# Reviewing a minibinder against a FeoA-like protein

The target was a ferrous iron transporter FeoA-like domain-containing protein from Oxalobacteraceae. Its site comprised a largely nonpolar stretch of strands and an adjoining loop, with arginines along one side.

Target sequence: MSQPPSTFLKTAAISNLAQLRKGDSATVIGLADDEGSAATFMKNRLQELGFTPGERIHVHAEAFPCKDPMAIRVGNSIFALRRREAARIYIAQNDNESD

Starting minibinder, 83 residues: SLEVRRAWDELVRKNSEFWKENFGEDGPPSSDGKGVSREKFEELLSLANEAISLAEKYGDEKIKKKAIDVKETLEVFLKILNQ

In silico complex, binder last:
Amino acid sequence: MSQPPSTFLKTAAISNLAQLRKGDSATVIGLADDEGSAATFMKNRLQELGFTPGERIHVHAEAFPCKDPMAIRVGNSIFALRRREAARIYIAQNDNESD
Amino acid sequence: SLEVRRAWDELVRKNSEFWKENFGEDGPPSSDGKGVSREKFEELLSLANEAISLAEKYGDEKIKKKAIDVKETLEVFLKILNQ
Repeated sequence: MSQPPSTFLKTAAISNLAQLRKGDSATVIGLADDEGSAATFMKNRLQELGFTPGERIHVHAEAFPCKDPMAIRVGNSIFALRRREAARIYIAQNDNESD
Repeated sequence: SLEVRRAWDELVRKNSEFWKENFGEDGPPSSDGKGVSREKFEELLSLANEAISLAEKYGDEKIKKKAIDVKETLEVFLKILNQ
């Protein structure tokens, strides 16, 4: 049983893309790995779009007023994701340290 | 102004309905825009332009800024559909 990337081992608070707002950036750490054919299909689809560990992402836009879906830039492409879908993408915001 | 408020409320209502209808809680990944009506996007852009125009006419800078943001967001998603 693999653990999430080591950056997240200290806490139950795992950051995911659905937690971000327009203008935020982050690095993909991994994807949720649930069982079932629908979950496997979604994971494979997200990988095909470029949501793979190490990839940079940026929240380009959010629909109004519920802020769902999101327009996410990954690499040189922009995709629409529901927040429910984005919640399956684990991320780290390395530059959100306090000042 | 009541005209600005009515235009803004209509934009908000129609925009919210659109996103719920086309990007509701269930369905396939939304990345390729399948099933999303371009005609509905253009209707929303028209409503946004109307709200912006009225907000300018009556000097309502708060609604103007919000309506511009809605318009820009719609334009981003429309580009996703057109790729």

At the outset, the binder's first helix lay against target F64, P65 and P69, the loop after it reached target R45, R82 and R84, and its third helix covered the strands around target A71 and A80. All structures were computed, as were the effects on binding judged from them; nothing was measured.

Each step altered the parent, meaning the best design at that point. Target residues are labelled as such, and all others belong to the binder.

## Step 1: N15R

Predicted binding under N15R was greatly impaired. In the first helix, N15 had hydrogen-bonded to the backbone of target F64. Arginine rested against that residue instead, while W8 and V12 lost their hold on it and S16 left target P65. The long side chain probably kept the helix from seating closely, and the change was dropped.

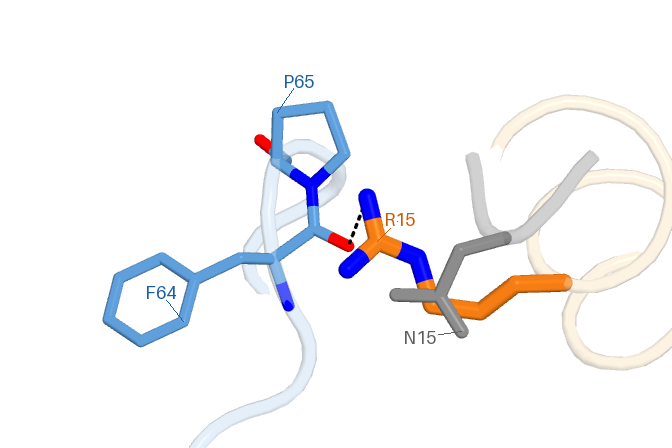
N15R beside target F64 and P65, with the old side chain in gray, the new one in orange and target residues in blue. Each close-up shows one of several predicted models, with close polar atoms joined by dashes; only those that persist from model to model count as bonds in the text.

## Step 2: F77M

With F77M, the design was predicted to bind more loosely than the parent. From the third helix, F77 had covered target P69, M70, A71 and A80; methionine missed the last of these. A flexible chain may fill this patch less well than a broad ring. New contacts from S30 to target L81 and R82, and a salt bridge from D32 to target R45, did not compensate, so F77 stayed.

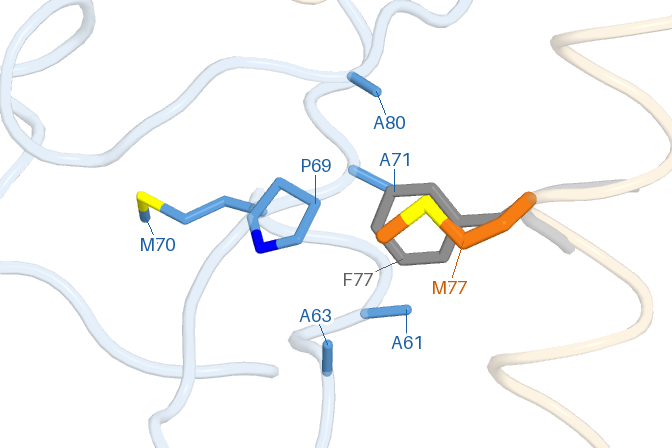
F77M with target P69, M70, A71 and A80.

## Step 3: E25M

The E25M variant was modelled as roughly equivalent to the parent and was not kept. Both residues hydrogen-bonded to target R84 through the binder's backbone, which may explain why the charge was dispensable. Losing the contact of P29 with target R45 and the salt bridge from D69 to target K22 carried no evident net cost.

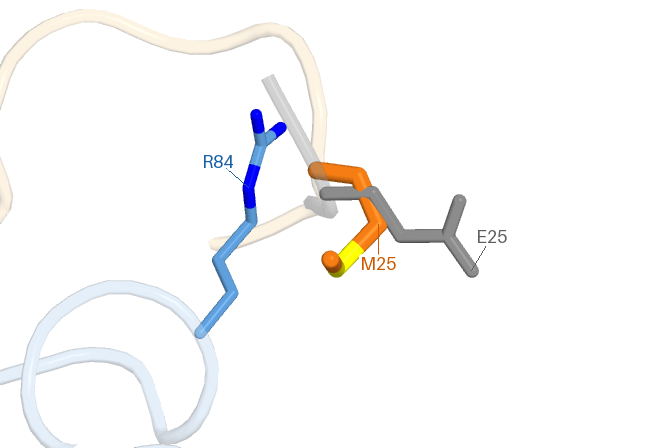
E25M next to target R84.

## Step 4: S16G and F77L

Computed binding under S16G and F77L was severely impaired. Glycine only grazed target P65, where serine had packed. Leucine kept target P69 and A71 and added target A63, but gave up target M70 and A80. Both a less stable helix and the missing ring were plausible causes, though their shares could not be separated. Neither change was retained.

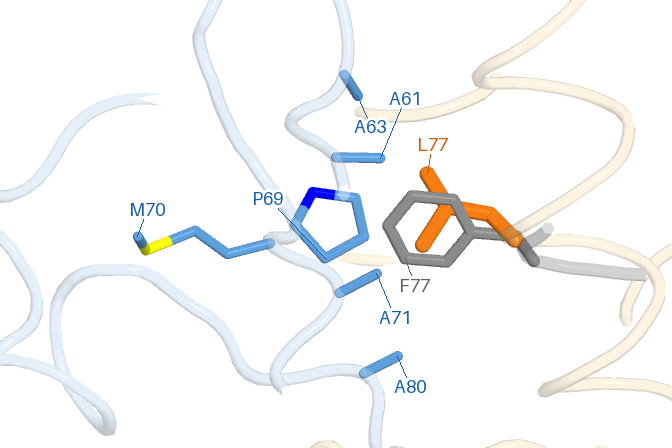
F77L with target A63, P69, M70, A71 and A80.

## Step 5: N15F and P29L

Pairing N15F with P29L gave a far looser predicted binder than the parent. F15 lay against target A63 and F64 without asparagine's hydrogen bond, and S16 lost target P65. In the loop, P29 had touched target R45, whereas leucine found no lasting partner. Crowding at position 15, a slacker loop or both could have been responsible, and the pair was discarded.

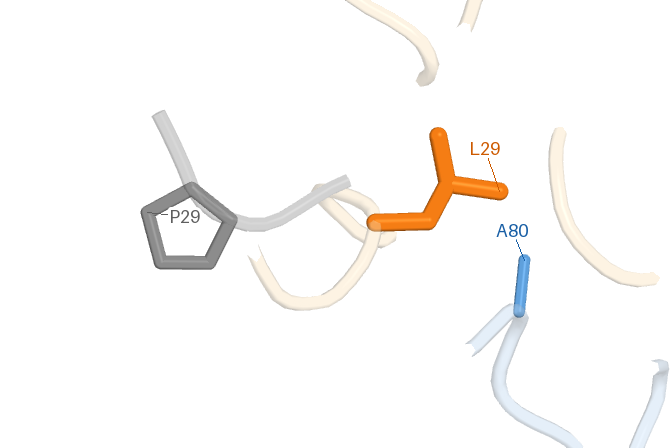
P29L near target A80, with the old binder laid onto the new pose.

## Step 6: G33M

The G33M variant was a stronger predicted binder than the parent. Glycine had made no consistent contact from this loop position, but methionine reached target A80, and T73 settled against target A61. The gain may have come from burying more nonpolar surface, or from restraining a loop that glycine had left mobile. G33M was carried forward.

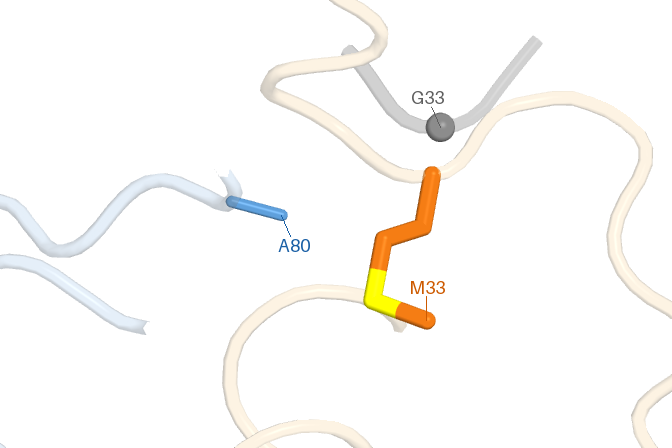
G33M beside target A80.

## Step 7: V12I and E25Y

Predicted binding under V12I and E25Y was essentially preserved. Isoleucine met target F64 as valine had, and tyrosine maintained the backbone hydrogen bonds that E25 made to target R82 and R84 in this parent. Contacts from S16 to target P65 and from T73 to target A61 lapsed. Each replacement appeared to do its predecessor's job, and neither was adopted.

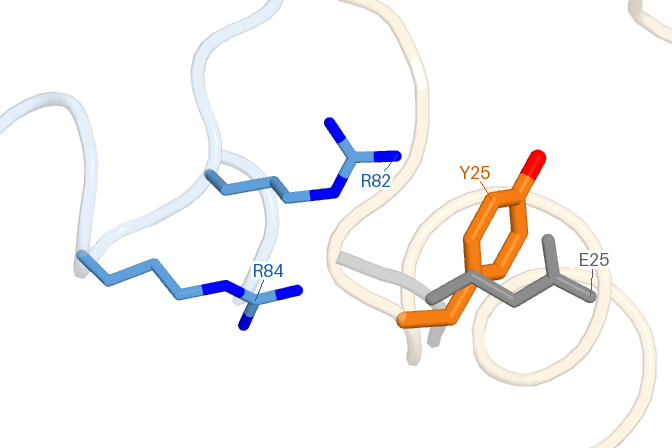
E25Y with target R82 and R84.

## Step 8: E25W

E25W produced a design expected to bind about as tightly as the parent. The backbone at position 25 still bonded to target R82, though no longer to target R84. The large indole ring gained no packing, suggesting that no nonpolar pocket lay within its reach. The parent stood.

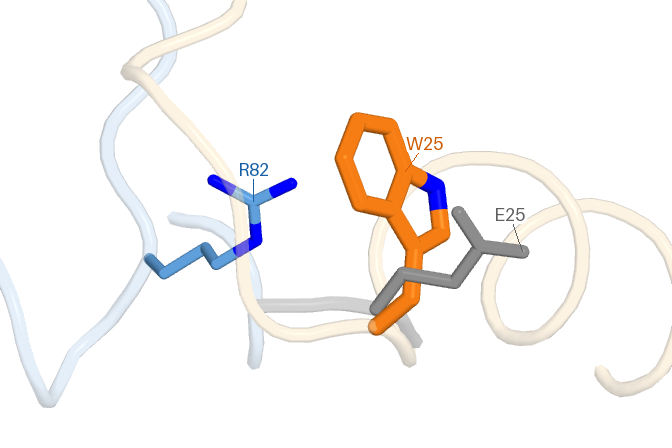
E25W next to target R82.

## Step 9: E25P

Set against the parent, the E25P variant was a stronger binder in the prediction. Proline, which has no backbone NH, only brushed target R82 and R84, where E25 had made backbone hydrogen bonds. G24 gained such a bond to target R82, while D26 lost its salt bridge to target R84 and V76 left target H60.

These contacts did not explain the gain, although proline's ring may have held the loop in a favorable shape. E25P joined G33M in the parent.

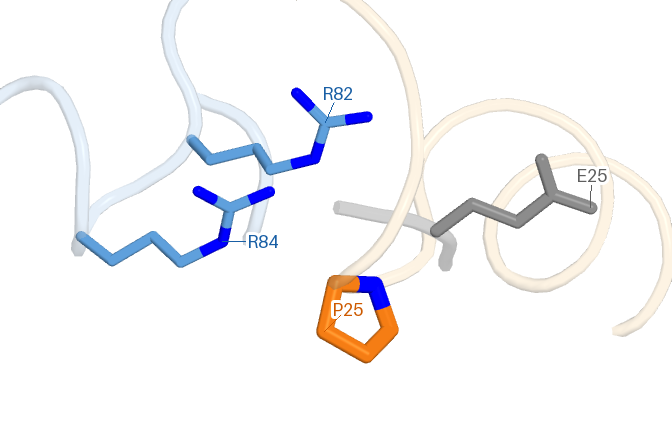
E25P with target R82 and R84.

## Step 10: S31D

Modelled binding under S31D was about unchanged. Serine's hydrogen bond to target R45 became a salt bridge, while packing against target L49 and F79 and the backbone pairing with target A80 persisted. The cost of stripping water from a carboxylate near nonpolar residues may have cancelled the added attraction. S31 remained.

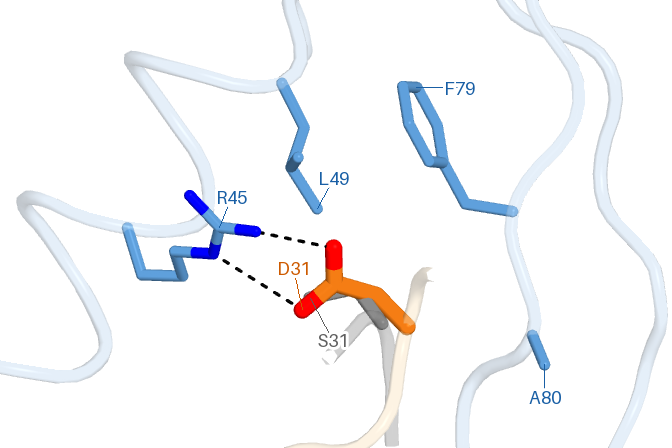
S31D among target R45, L49, F79 and A80.

## Step 11: F23A

F23A yielded a looser predicted binder than the parent and was rejected. Alanine still touched target P69 and kept the backbone hydrogen bond to target R82, and D69 gained a salt bridge to target K22. The contacts alone therefore did not account for the decline. A methyl group presumably buried less surface than the ring, or gave the binder's fold less support.

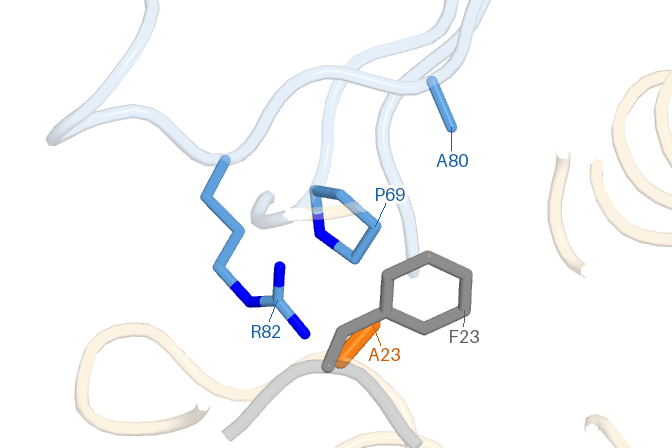
F23A with target P69, A80 and R82.

## Step 12: N15Y

The N15Y variant was computed to be a weaker binder than the parent. Tyrosine preserved the hydrogen bond to the backbone of target F64 and also packed against that residue, but V12 and V70 both lost contact with it. As with arginine, a larger side chain seemed to disturb the surrounding packing. Asparagine was retained.

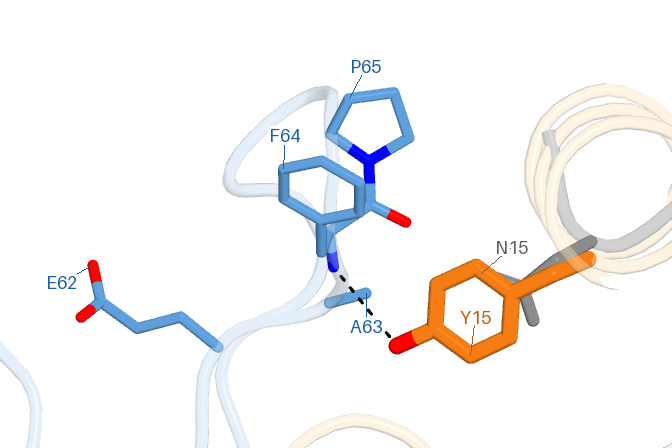
N15Y alongside target E62, A63, F64 and P65.

## Step 13: F23Q and T73H

Predicted binding under F23Q and T73H was impaired. Glutamine scarcely reached target P69 and R82, both partners of F23. Histidine kept threonine's contact with target A61 and added hydrogen bonds to target K22 and the backbone of target E62. Elsewhere, N15 and S31 lost their hydrogen bonds to target F64 and R45, respectively.

The result was consistent with a need for the ring at position 23, but histidine's own effect was not isolated. Both changes were dropped.

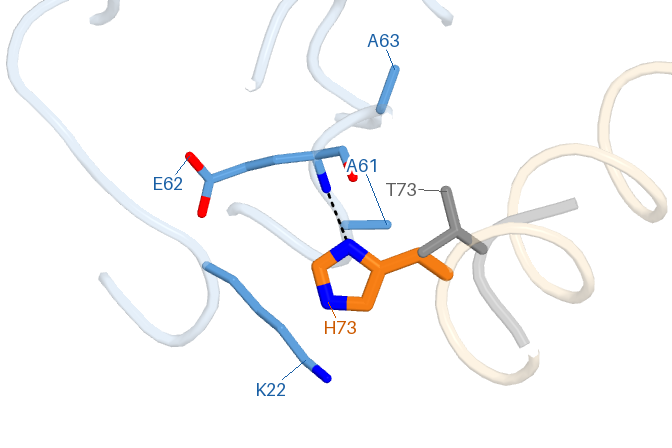
T73H with target K22, A61, E62 and A63.

## Step 14: P29F and K79M

Together, P29F and K79M gave a tighter predicted binder than the parent. P29 had been touching target F41 and M42; phenylalanine nestled among target M42, R45, L46, L49, L81 and E85. Their nonpolar groups, including the stems of the charged residues, were a natural setting for an aromatic ring. Neither lysine nor methionine at position 79 engaged the target steadily.

N15 traded its hydrogen bond to target F64 for packing, and S31 lost its bond to target R45. F29 offered a plausible explanation for the gain, but neither change was tested alone. Both were carried forward.

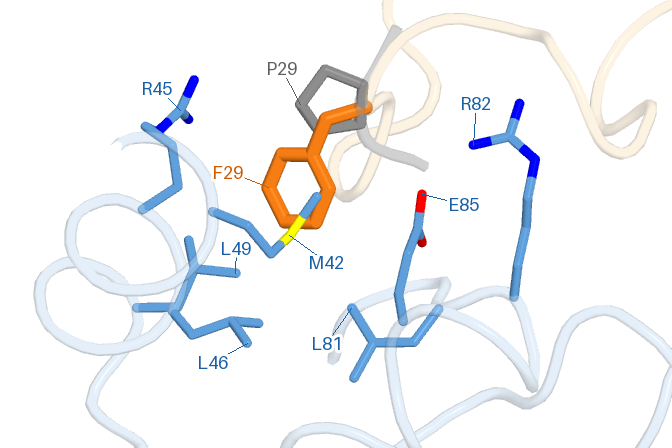
P29F among target M42, R45, L46, L49, L81 and E85.

## Step 15: S16D

The S16D variant roughly matched the parent in predicted affinity. Aspartate leaned on target P65 just as serine had, and its charge found no partner on the target. This contact apparently accommodated either small polar residue, and the parent kept serine.

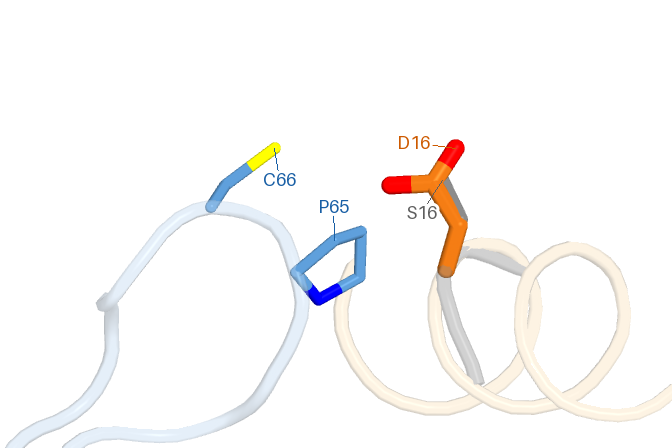
S16D beside target P65 and C66.

## Step 16: F29D and F77I

Computed binding under F29D and F77I fell sharply. Aspartate abandoned the nonpolar cluster, forming a salt bridge with target R84 while sitting near the like charge of target E85. Isoleucine held only target P69, whereas F77 had also covered target E62, A63, M70, A71 and A80.

S31 lost target F79 and its backbone pairing with target A80, and new hydrogen bonds from P28 and S30 did not rescue the design. Removing both rings probably uncovered much of the nonpolar interface, though the damage could not be apportioned. The pair was discarded.

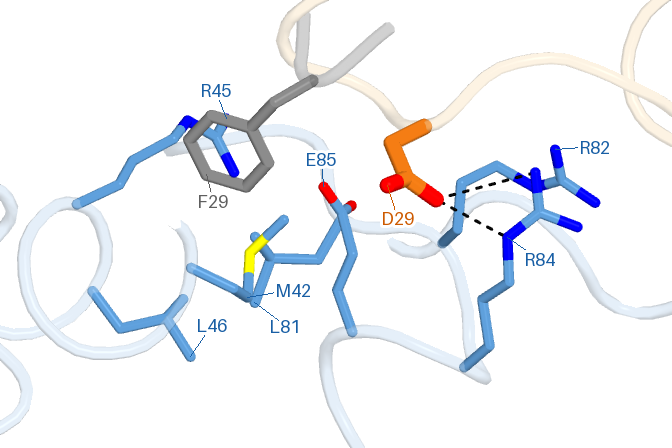
F29D with target M42, R45, L46, L81, R84 and E85.

## Step 17: Q83L

With Q83L, the design was expected to bind more loosely than the parent. The C-terminal glutamine had hydrogen-bonded to the backbone of target I78, which leucine merely skimmed. F23 also lost packing against target A80 and R82. An exposed backbone group likely preferred a polar partner, so glutamine stayed.

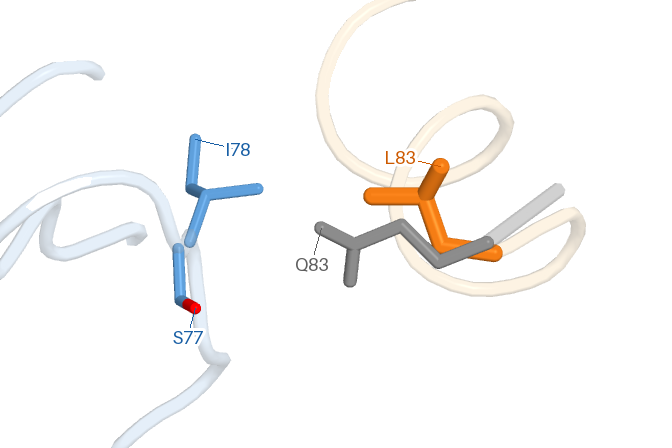
Q83L near target S77 and I78.

## Step 18: G27N

The G27N variant was predicted to be about equivalent to the parent and was not adopted. Its backbone kept the bond to target R84 and added one to target R82, but F23 and P28 lost their backbone bonds to target R82, and F77 slipped off target A80. The loop seemed to have redistributed its bonds without net benefit.

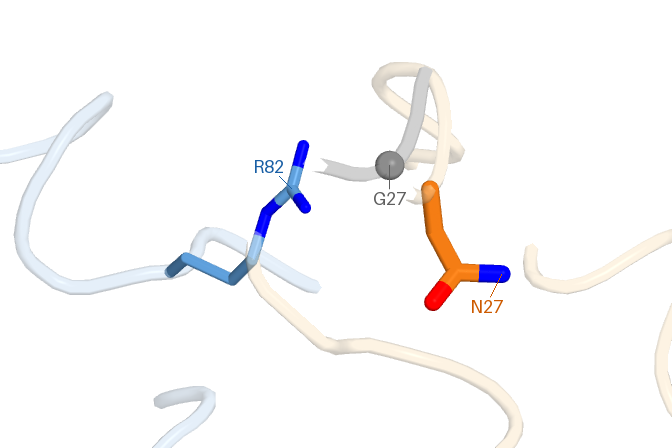
G27N next to target R82.

## The design with E25P, P29F, G33M and K79M

The best design emerged from step 14. It was predicted to bind far better than the starting design, and its interface was modelled with confidence.

Final sequence: SLEVRRAWDELVRKNSEFWKENFGPDGPFSSDMKGVSREKFEELLSLANEAISLAEKYGDEKIKKKAIDVKETLEVFLMILNQ

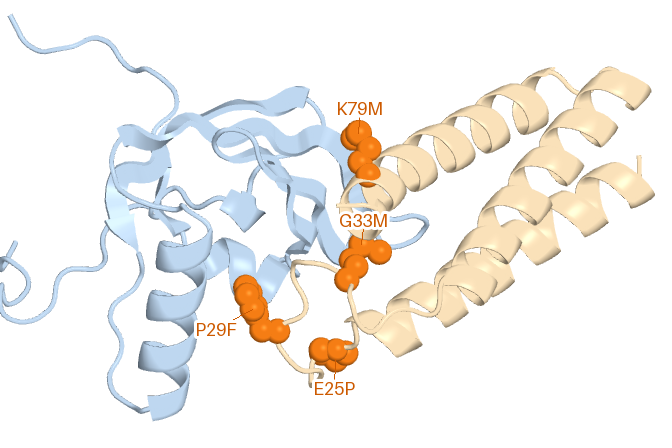
The whole final complex, with the target in pale blue, the binder in pale orange and the side chains from E25P, P29F, G33M and K79M as orange spheres.

## What this target wants from a binder

The predictions favored broad nonpolar coverage, centred on aromatic rings. F77 spanned the patch around target P69, A71 and A80, with F23 alongside, and F29 lay between target L81 and the helix bearing target M42, L46 and L49. Every variant that removed one of these rings fared worse, although position 29 was only ever changed in pairs. Methionine at position 33 added useful coverage near target A80. W8, W19, V70, V76 and I80 supplied further packing but were never varied.

Beside target F64, the models preferred compact asparagine at position 15 to bulkier residues, even one that kept its hydrogen bond. At position 83 they preferred glutamine, able to bond to the backbone of target I78, over leucine. Target R82 and R84 were engaged mainly through the binder's backbone, and proline was the only replacement at position 25 that improved predicted binding.

The predictions argued against shrinking the aromatic residues or enlarging position 15, and offered no reward for added negative charge at positions 16 and 31. They favored keeping the rings in place and the loop's backbone presented to the target's arginines.